# Editing an antibody against a PilZ domain protein

The starting design is an antibody Fv whose heavy-chain loops lie across strands and loops of the target, a PilZ domain-containing protein from Acidobacteriota. Every structure and outcome here is computed from modelled interfaces, not measured.

Target: MEEPSVQNRRHPRYLADLEVIIYRQEDAIRAHIAQISRGGCLIFPPLPDPAASQLKMSFRLGEDLPYTNCKGEVAYSINDRGTGVVFTEISRYNQDLITDYFERRLAAQKQPGA

Starting design: VH: QVQLQQSGAELVRPGTSVKISCKASGYSLDLIVIGWVKQRPGHGLEWIGDIVPVFNDTNYNEKFKGKATLTADTSSSTAYMQLSSLTSEDSAVYFCATRRDGVYYWGQGTTLTVSS VL: DIQMTQSSSSFSVSLGDRTTITCKASEDIKPYLAWFQQKPGNAPRLLISGRSTLHTGVPSRFSGSGSGKDYTLSITSLQTEDVATYYCQQYNKKPLTFGGGTKLEIK

Predicted complex (target, then binder):
Amino acid sequence: MEEPSVQNRRHPRYLADLEVIIYRQEDAIRAHIAQISRGGCLIFPPLPDPAASQLKMSFRLGEDLPYTNCKGEVAYSINDRGTGVVFTEISRYNQDLITDYFERRLAAQKQPGA
Amino acid sequence: QVQLQQSGAELVRPGTSVKISCKASGYSLDLIVIGWVKQRPGHGLEWIGDIVPVFNDTNYNEKFKGKATLTADTSSSTAYMQLSSLTSEDSAVYFCATRRDGVYYWGQGTTLTVSS
Amino acid sequence: DIQMTQSSSSFSVSLGDRTTITCKASEDIKPYLAWFQQKPGNAPRLLISGRSTLHTGVPSRFSGSGSGKDYTLSITSLQTEDVATYYCQQYNKKPLTFGGGTKLEIK
């Protein structure tokens, strides 16, 4: 019995509502991240003409946080689902920031405040 | 509402270098792409290259590799193009330009005259 | 590199006439074609991108069409302010490339 491919593992996916700047074709396009993980993101509404090779992107997790600057590739683009992007160049630090940010928010939701 | 303001006209001697600036306002330089275009009389427009300042990623037209060097200083919101080993063929108007959500913004142009 | 060819370098056109400017790419550029207008002493001005999307503030007498390798800019009622040089540009692949330009003049 063969082991699954190296891409069989999945990162946790988080619901998000983040503005992202996509740099392509001499343009800086504003788009929205609806879901994010340390390995990629879902852009909705989908990007127009997603046939680009590599995407350069900037987003921030909160208004008081620095921008995360990374590169990705389009994995799929479907009108009613959005554009799925796999991160291809992102620092470990920025990947950890994504995980830490959303895990802290989830933990806070489980501990109702006073 | 990006505004691009370029440095003034340059008159230089062959064999020297020149550095043309392009200052962005209205948006952070970190969130735009700066392209550079050459225009000689009768030769139309030639794309030199671009830079994405936040990545310090440059792409050059092969015709301009070794001639042009694109840099950016995000702290001063200024992109730069250095032209080296100048000849009369480098005499032209040079534009910086950017696109934001499909809208083009152009600098006013910088006239370079290379004269002996 | 993708070569962009504008076969006519200039036209003389009467006011009020319809005119077209053509641009041919050496390969399929999908919808990644832009048209620019340039008047002497000024930077180029975007008219159309995505082959047919009219830029905000551009008069509706301008329109773009085409597909594959062949693209057209149309002006349905030429006005005096339309006297300029017009460039096509492909932005499908780097290096970005421009057509040689077509100068419109009034008869």

Numbering is sequential along each chain, not by an antibody scheme. Heavy-chain Phe55 rests among the target's Tyr23, Lys56 and Asn69 to Lys71. Heavy-chain Asp57, Arg99 and Asp101 form salt bridges with target Lys56, Asp27 and Arg30, respectively, while light-chain Tyr32 reaches target Gln25 and Asp49.

Each trial is made from, and compared with, the best design so far, called the reference.

## CDR-H2 and CDR-H3

Trial 1. What do heavy-chain R99F and D101S, both in CDR-H3, do?

Result: The design ranks far lower, with no reliable placement on the target. Arg99 and Asp101 pair with target Asp27 and Arg30, and both hydrogen-bond to target Ala28 through the backbone. Losing their charges probably hurts, though the edits cannot be judged separately.

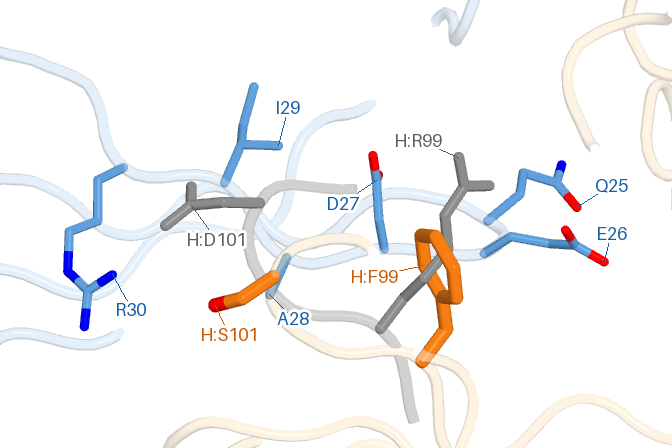
Heavy-chain R99F and D101S by target Gln25 to Arg30, with old side chains gray, new ones orange and target residues blue. Each close-up shows one of several predicted models, with close polar atoms joined by dashes; a bond that most other predictions lack is treated as absent in the text.

Trial 2. How does heavy-chain F55Y in CDR-H2 fare?

Result: The modelled interface deteriorates sharply, and its geometry becomes uncertain. Tyrosine adds only a hydroxyl, so the site between target Tyr23, Lys56 and Lys71 may lack room or a partner for that group.

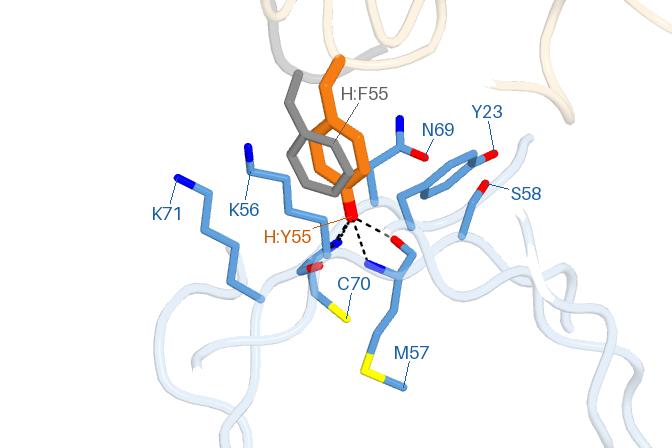
Heavy-chain F55Y among target Tyr23, Lys56 and Asn69 to Lys71.

Trial 3. What follows from heavy-chain D50K in CDR-H2 with R99H?

Result: This pair ranks far lower and cannot be positioned with confidence. Lysine could in principle relieve the repulsion between Asp50 and target Glu26, but mostly neutral histidine is a poor substitute in Arg99's salt bridge to target Asp27. Either edit could be responsible.

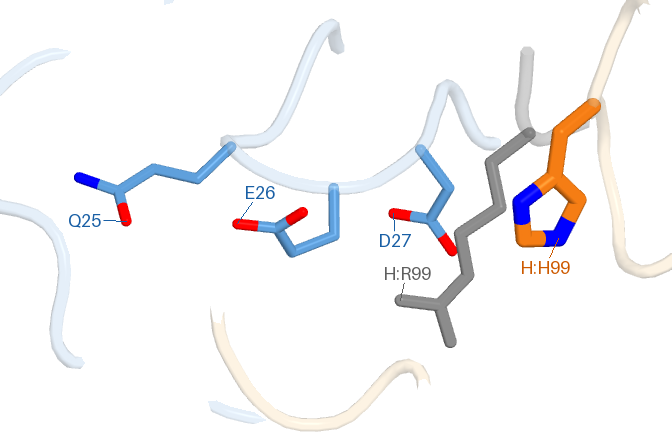
Heavy-chain R99H beside target Gln25, Glu26 and Asp27.

Trial 4. What about heavy-chain V54S and D57Y, both in CDR-H2?

Result: The ranking falls steeply, leaving no dependable model of the complex. Val54 lies against target Tyr23 and Asn69, and Asp57 pairs with target Lys56. The edits remove a nonpolar contact and a charge together, so their effects are entangled.

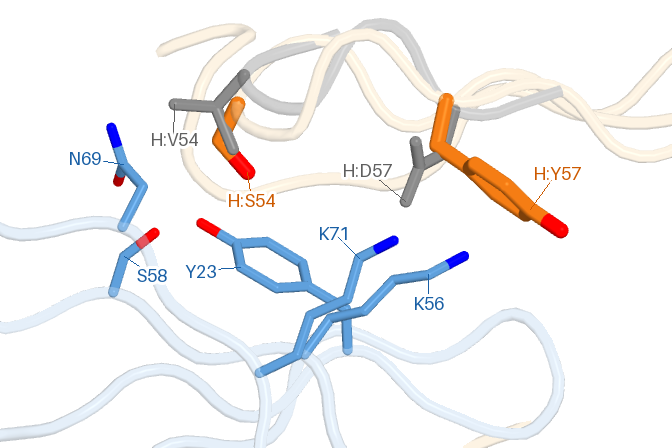
Heavy-chain V54S and D57Y, overlaid on the earlier pose, near target Tyr23, Lys56 and Asn69.

Trial 5. How does heavy-chain F55V compare?

Result: It ranks far lower, without a trustworthy binding position. Valine is nonpolar but probably too short to span the target surface from Tyr23 to Lys71 as the ring does.

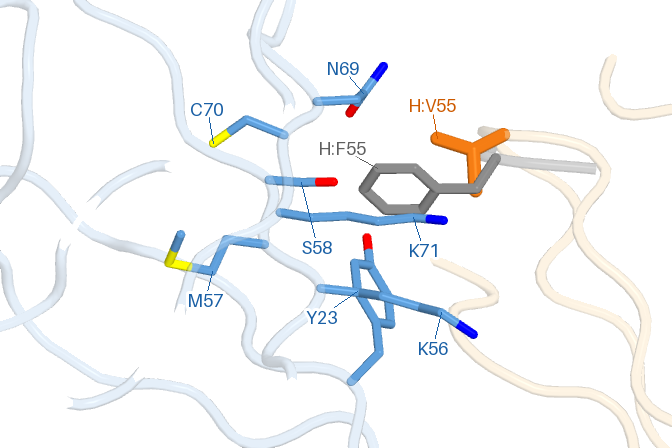
Heavy-chain F55V, overlaid on the earlier pose, near target Tyr23, Lys56 and Lys71.

## CDR-H1 and its neighbours

Trial 6. What happens with heavy-chain Y27I and I32L in CDR-H1?

Result: The modelled interface improves, and this becomes the reference. Position 27 makes no consistent target contact, and position 32 only grazes target Tyr23 and Ala28, before and after. Elsewhere, heavy-chain Trp47 gains a hydrogen bond to target Glu26 and heavy-chain Arg100 meets target Ala28, suggesting an indirect effect through loop shape.

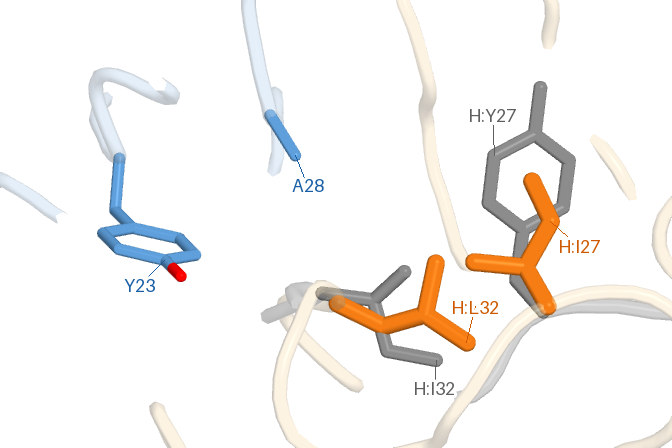
Heavy-chain Y27I and I32L with target Tyr23 and Ala28.

Trial 7. How do heavy-chain V33I in CDR-H1 and F55Q fare?

Result: The design ranks far lower, and its placement is unresolved. Isoleucine adds bulk where Val33 meets target Tyr23 and Glu26, while glutamine replaces Phe55's ring with a flexible polar chain. Earlier trials make the lost ring a likely, but unisolated, cause.

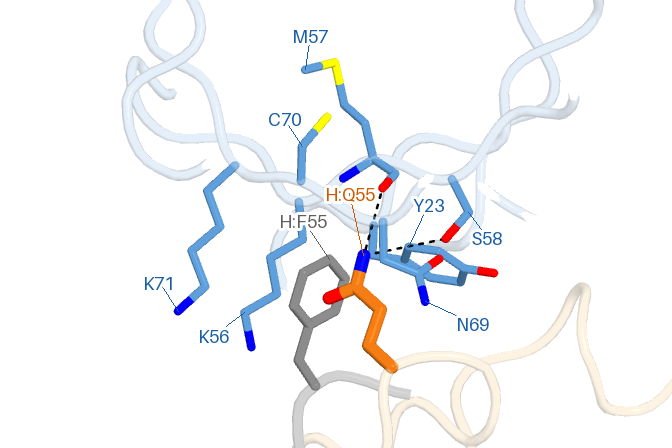
Heavy-chain F55Q near target Tyr23, Lys56 and Asn69.

Trial 8. And heavy-chain G35N in CDR-H1 with F55L?

Result: The modelled interface deteriorates greatly, with no settled arrangement. Gly35 just brushes target Glu26, and asparagine might crowd that space. Leucine keeps position 55 hydrophobic but lacks a flat aromatic face. Either could matter.

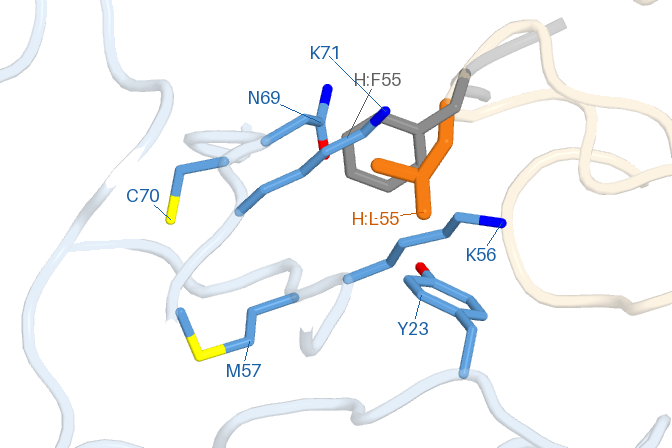
Heavy-chain F55L, overlaid on the earlier pose, near target Tyr23, Lys56 and Lys71.

## Around the target's Arg30, Lys56 and Asn69

Trial 9. What does heavy-chain D101N do alone?

Result: It ranks far lower. Asparagine preserves the hydrogen bonds to target Asp27, Ala28 and Arg30 but loses the salt bridge to Arg30, and heavy-chain Arg100 loses contact with target Ala28 and Arg30. With shape nearly unchanged, the negative charge appears to be what counts.

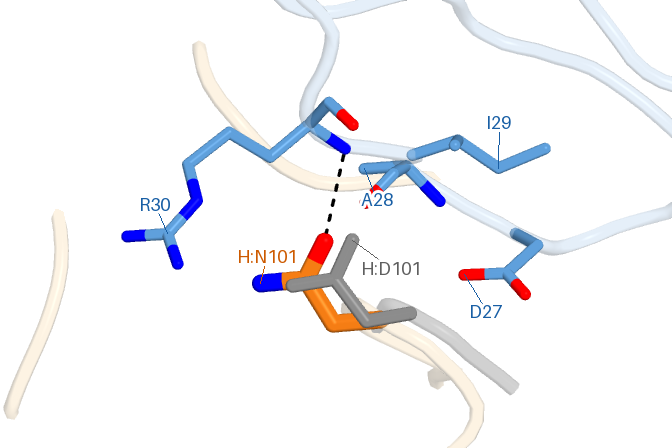
Heavy-chain D101N beside target Asp27 to Arg30.

Trial 10. What is the effect of heavy-chain D57R?

Result: The ranking drops heavily, and the binder's position becomes doubtful. Arginine puts a positive charge where aspartate pairs with target Lys56, probably turning attraction into repulsion.

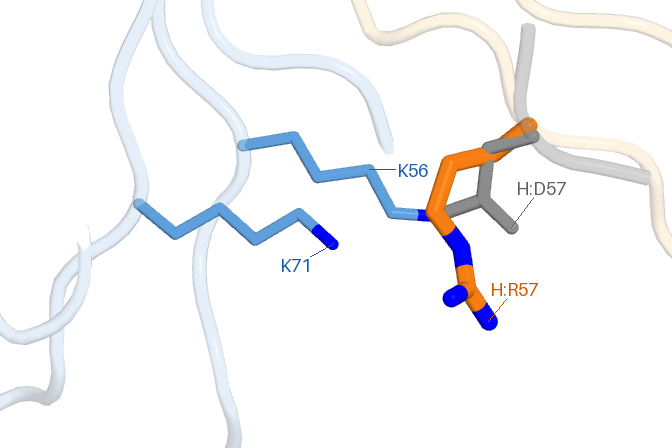
Heavy-chain D57R, overlaid on the earlier pose, near target Lys56 and Lys71.

Trial 11. How does heavy-chain V54I compare?

Result: The modelled interface deteriorates. Isoleucine keeps target Tyr23, reaches Tyr67 and makes a backbone hydrogen bond to Asn69. However, heavy-chain Phe55 trades target Lys71 for Met57, and heavy-chain Trp47 loses its bond to target Glu26. The extra bulk may shift the loop.

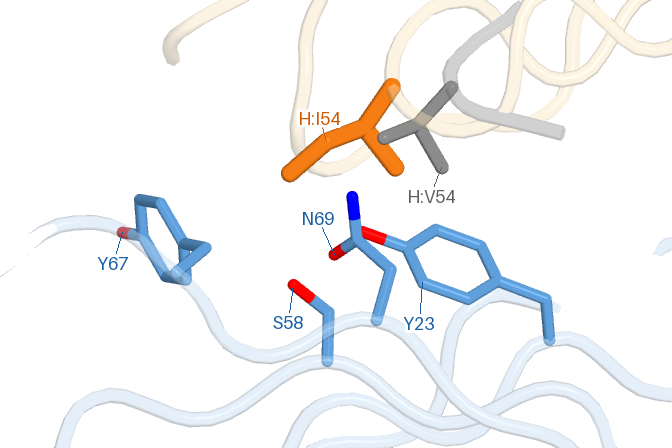
Heavy-chain V54I among target Tyr23, Tyr67 and Asn69.

Trial 12. What comes of heavy-chain V52L and V54A in CDR-H2?

Result: The pair ranks higher and becomes the reference. Leucine keeps valine's contact with target Tyr23, while alanine gives up its packing and hydrogen-bonds to target Asn69 through its backbone. Redistributing bulk may seat the loop better, but some contacts elsewhere vanish, and neither edit is tested alone.

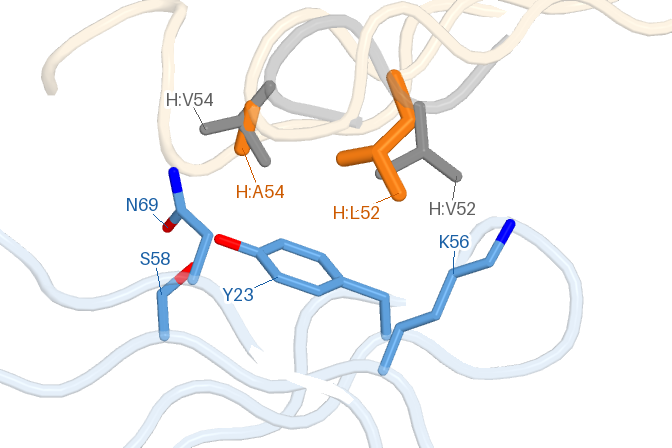
Heavy-chain V52L and V54A near target Tyr23, Lys56 and Asn69.

Trial 13. What about heavy-chain F55I with D101W?

Result: The design ranks far lower and finds no convincing fit. It loses both the ring beside target Tyr23 and the acid paired with target Arg30, and either loss could plausibly suffice.

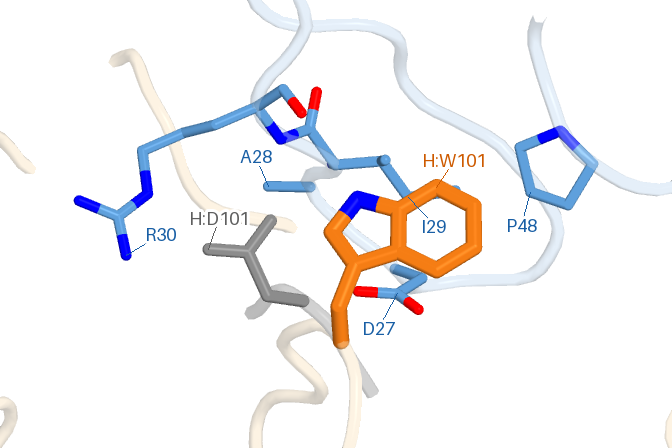
Heavy-chain D101W, overlaid on the earlier pose, near target Asp27 to Arg30 and Pro48.

## CDR-L3 and the heavy-chain loops

Trial 14. What does light-chain Y91T in CDR-L3 do?

Result: The ranking is essentially unchanged, so the reference stays. Threonine hardly reaches target Gln25, which tyrosine lies against. Light-chain Tyr32 also loses that contact, but light-chain Asn92 and Lys94 pick it up, perhaps compensating.

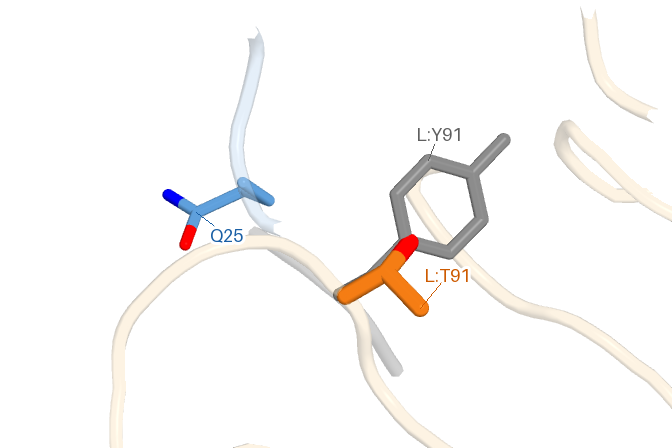
Light-chain Y91T beside target Gln25.

Trial 15. How do heavy-chain F55W and light-chain Y91Q fare together?

Result: They rank about level with the reference and are not kept. Tryptophan loses target Tyr23 and Met57, retains Lys56 and Asn69 to Lys71, and hydrogen-bonds to Ser58. Glutamine exchanges contact with target Gln25 for a backbone hydrogen bond to Arg24. Position 55 seems to accept another large aromatic, although the edits could offset each other.

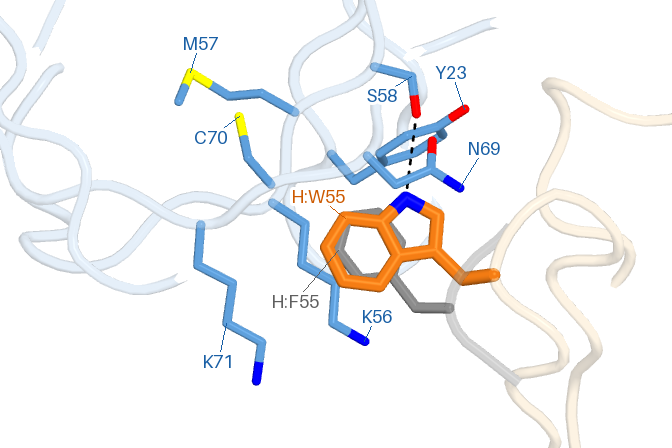
Heavy-chain F55W among target Tyr23, Lys56, Ser58 and Lys71.

Trial 16. What follows from heavy-chain L52R with Y104F in CDR-H3?

Result: The modelled interface deteriorates severely, and no pose is credible. Arginine replaces a nonpolar contact with target Tyr23 and brings positive charge near target Lys56. That seems the likelier cause, since Tyr104 only skims target Glu26, but it is not isolated.

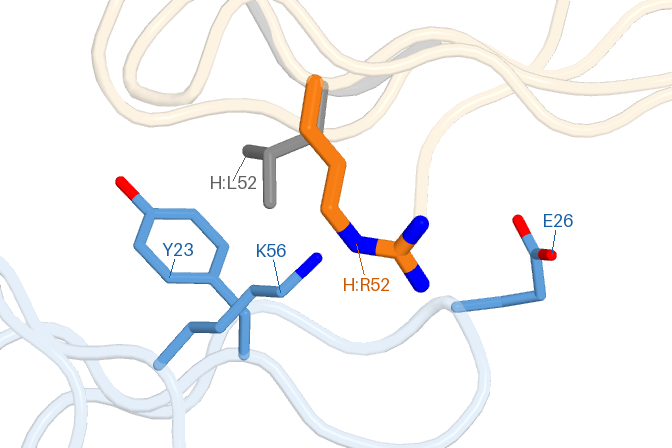
Heavy-chain L52R near target Tyr23, Glu26 and Lys56.

Trial 17. And heavy-chain L52F with D57Q?

Result: This variant ranks lower. Phenylalanine touches target Lys56 as well as Tyr23, while glutamine reduces the Lys56 salt bridge to a hydrogen bond. Heavy-chain Asp30 loses target Tyr23, and heavy-chain Val33 and Trp47 lose target Glu26. Lost charge, added bulk or both may be responsible.

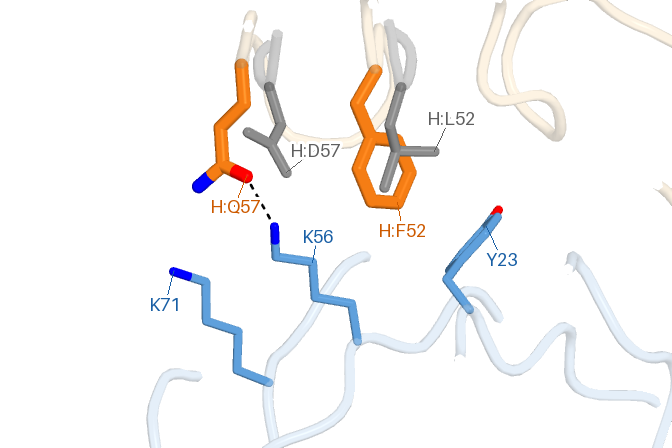
Heavy-chain L52F and D57Q near target Tyr23, Lys56 and Lys71.

Trial 18. What is the effect of light-chain K94R in CDR-L3?

Result: The modelled interface improves, making this the reference. Lysine has no lasting target contact, whereas arginine lies along target Gln25 and hydrogen-bonds with it, including to its backbone. Heavy-chain Asp50 no longer presses against like-charged target Glu26, which now pairs with heavy-chain Arg99, and light-chain Lys30 pairs with target Asp49. These gains seem to outweigh a lost heavy-chain Trp47 bond and light-chain Lys30's approach to like-charged target Arg24.

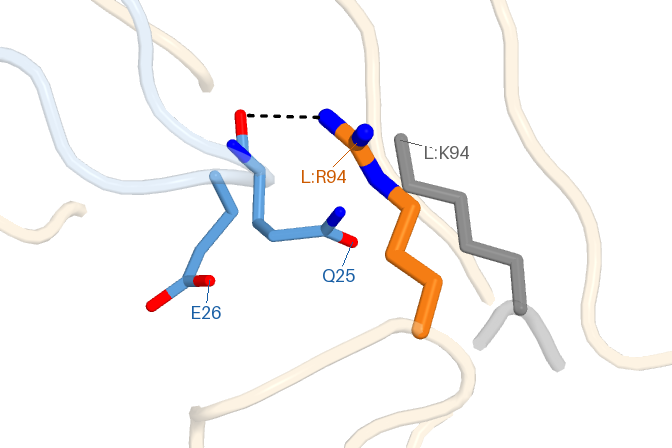
Light-chain K94R beside target Gln25 and Glu26.

## What the target wants

The best design carries heavy-chain Y27I, I32L, V52L and V54A with light-chain K94R. It ranks far higher than the start, and its interface is predicted with confidence.

Final design: VH: QVQLQQSGAELVRPGTSVKISCKASGISLDLLVIGWVKQRPGHGLEWIGDILPAFNDTNYNEKFKGKATLTADTSSSTAYMQLSSLTSEDSAVYFCATRRDGVYYWGQGTTLTVSS VL: DIQMTQSSSSFSVSLGDRTTITCKASEDIKPYLAWFQQKPGNAPRLLISGRSTLHTGVPSRFSGSGSGKDYTLSITSLQTEDVATYYCQQYNKRPLTFGGGTKLEIK

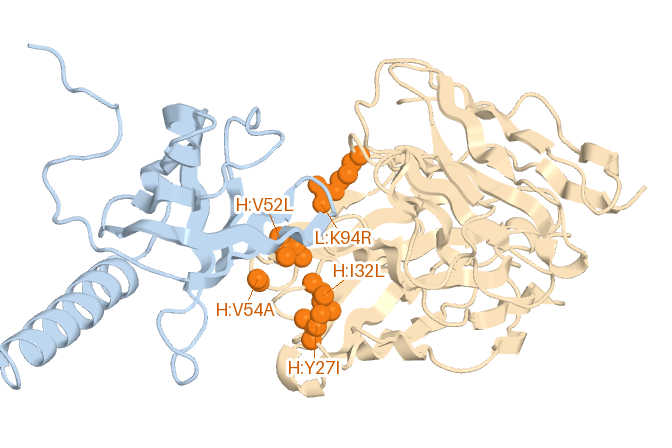
The final complex, target pale blue and binder pale orange, with side chains that differ from the start as orange spheres.

The predictions favor a large aromatic at heavy-chain 55, in the site lined by target Tyr23, Lys56 and Asn69 to Lys71: phenylalanine, or possibly tryptophan. Nearby, they favor heavy-chain Leu52 against target Tyr23, combined with a small Ala54.

They also favor matched charges: heavy-chain Asp57 for target Lys56, heavy-chain Asp101 for target Arg30 and, with less direct evidence, heavy-chain Arg99 by target Glu26 and Asp27. Light-chain Arg94 suits target Gln25, while light-chain 91 appears tolerant.

On the heavy chain, the predictions argue against tyrosine or smaller side chains at 55, extra bulk at 54, positive charge facing target Lys56, and neutralizing Asp101, even when its hydrogen bonds survive.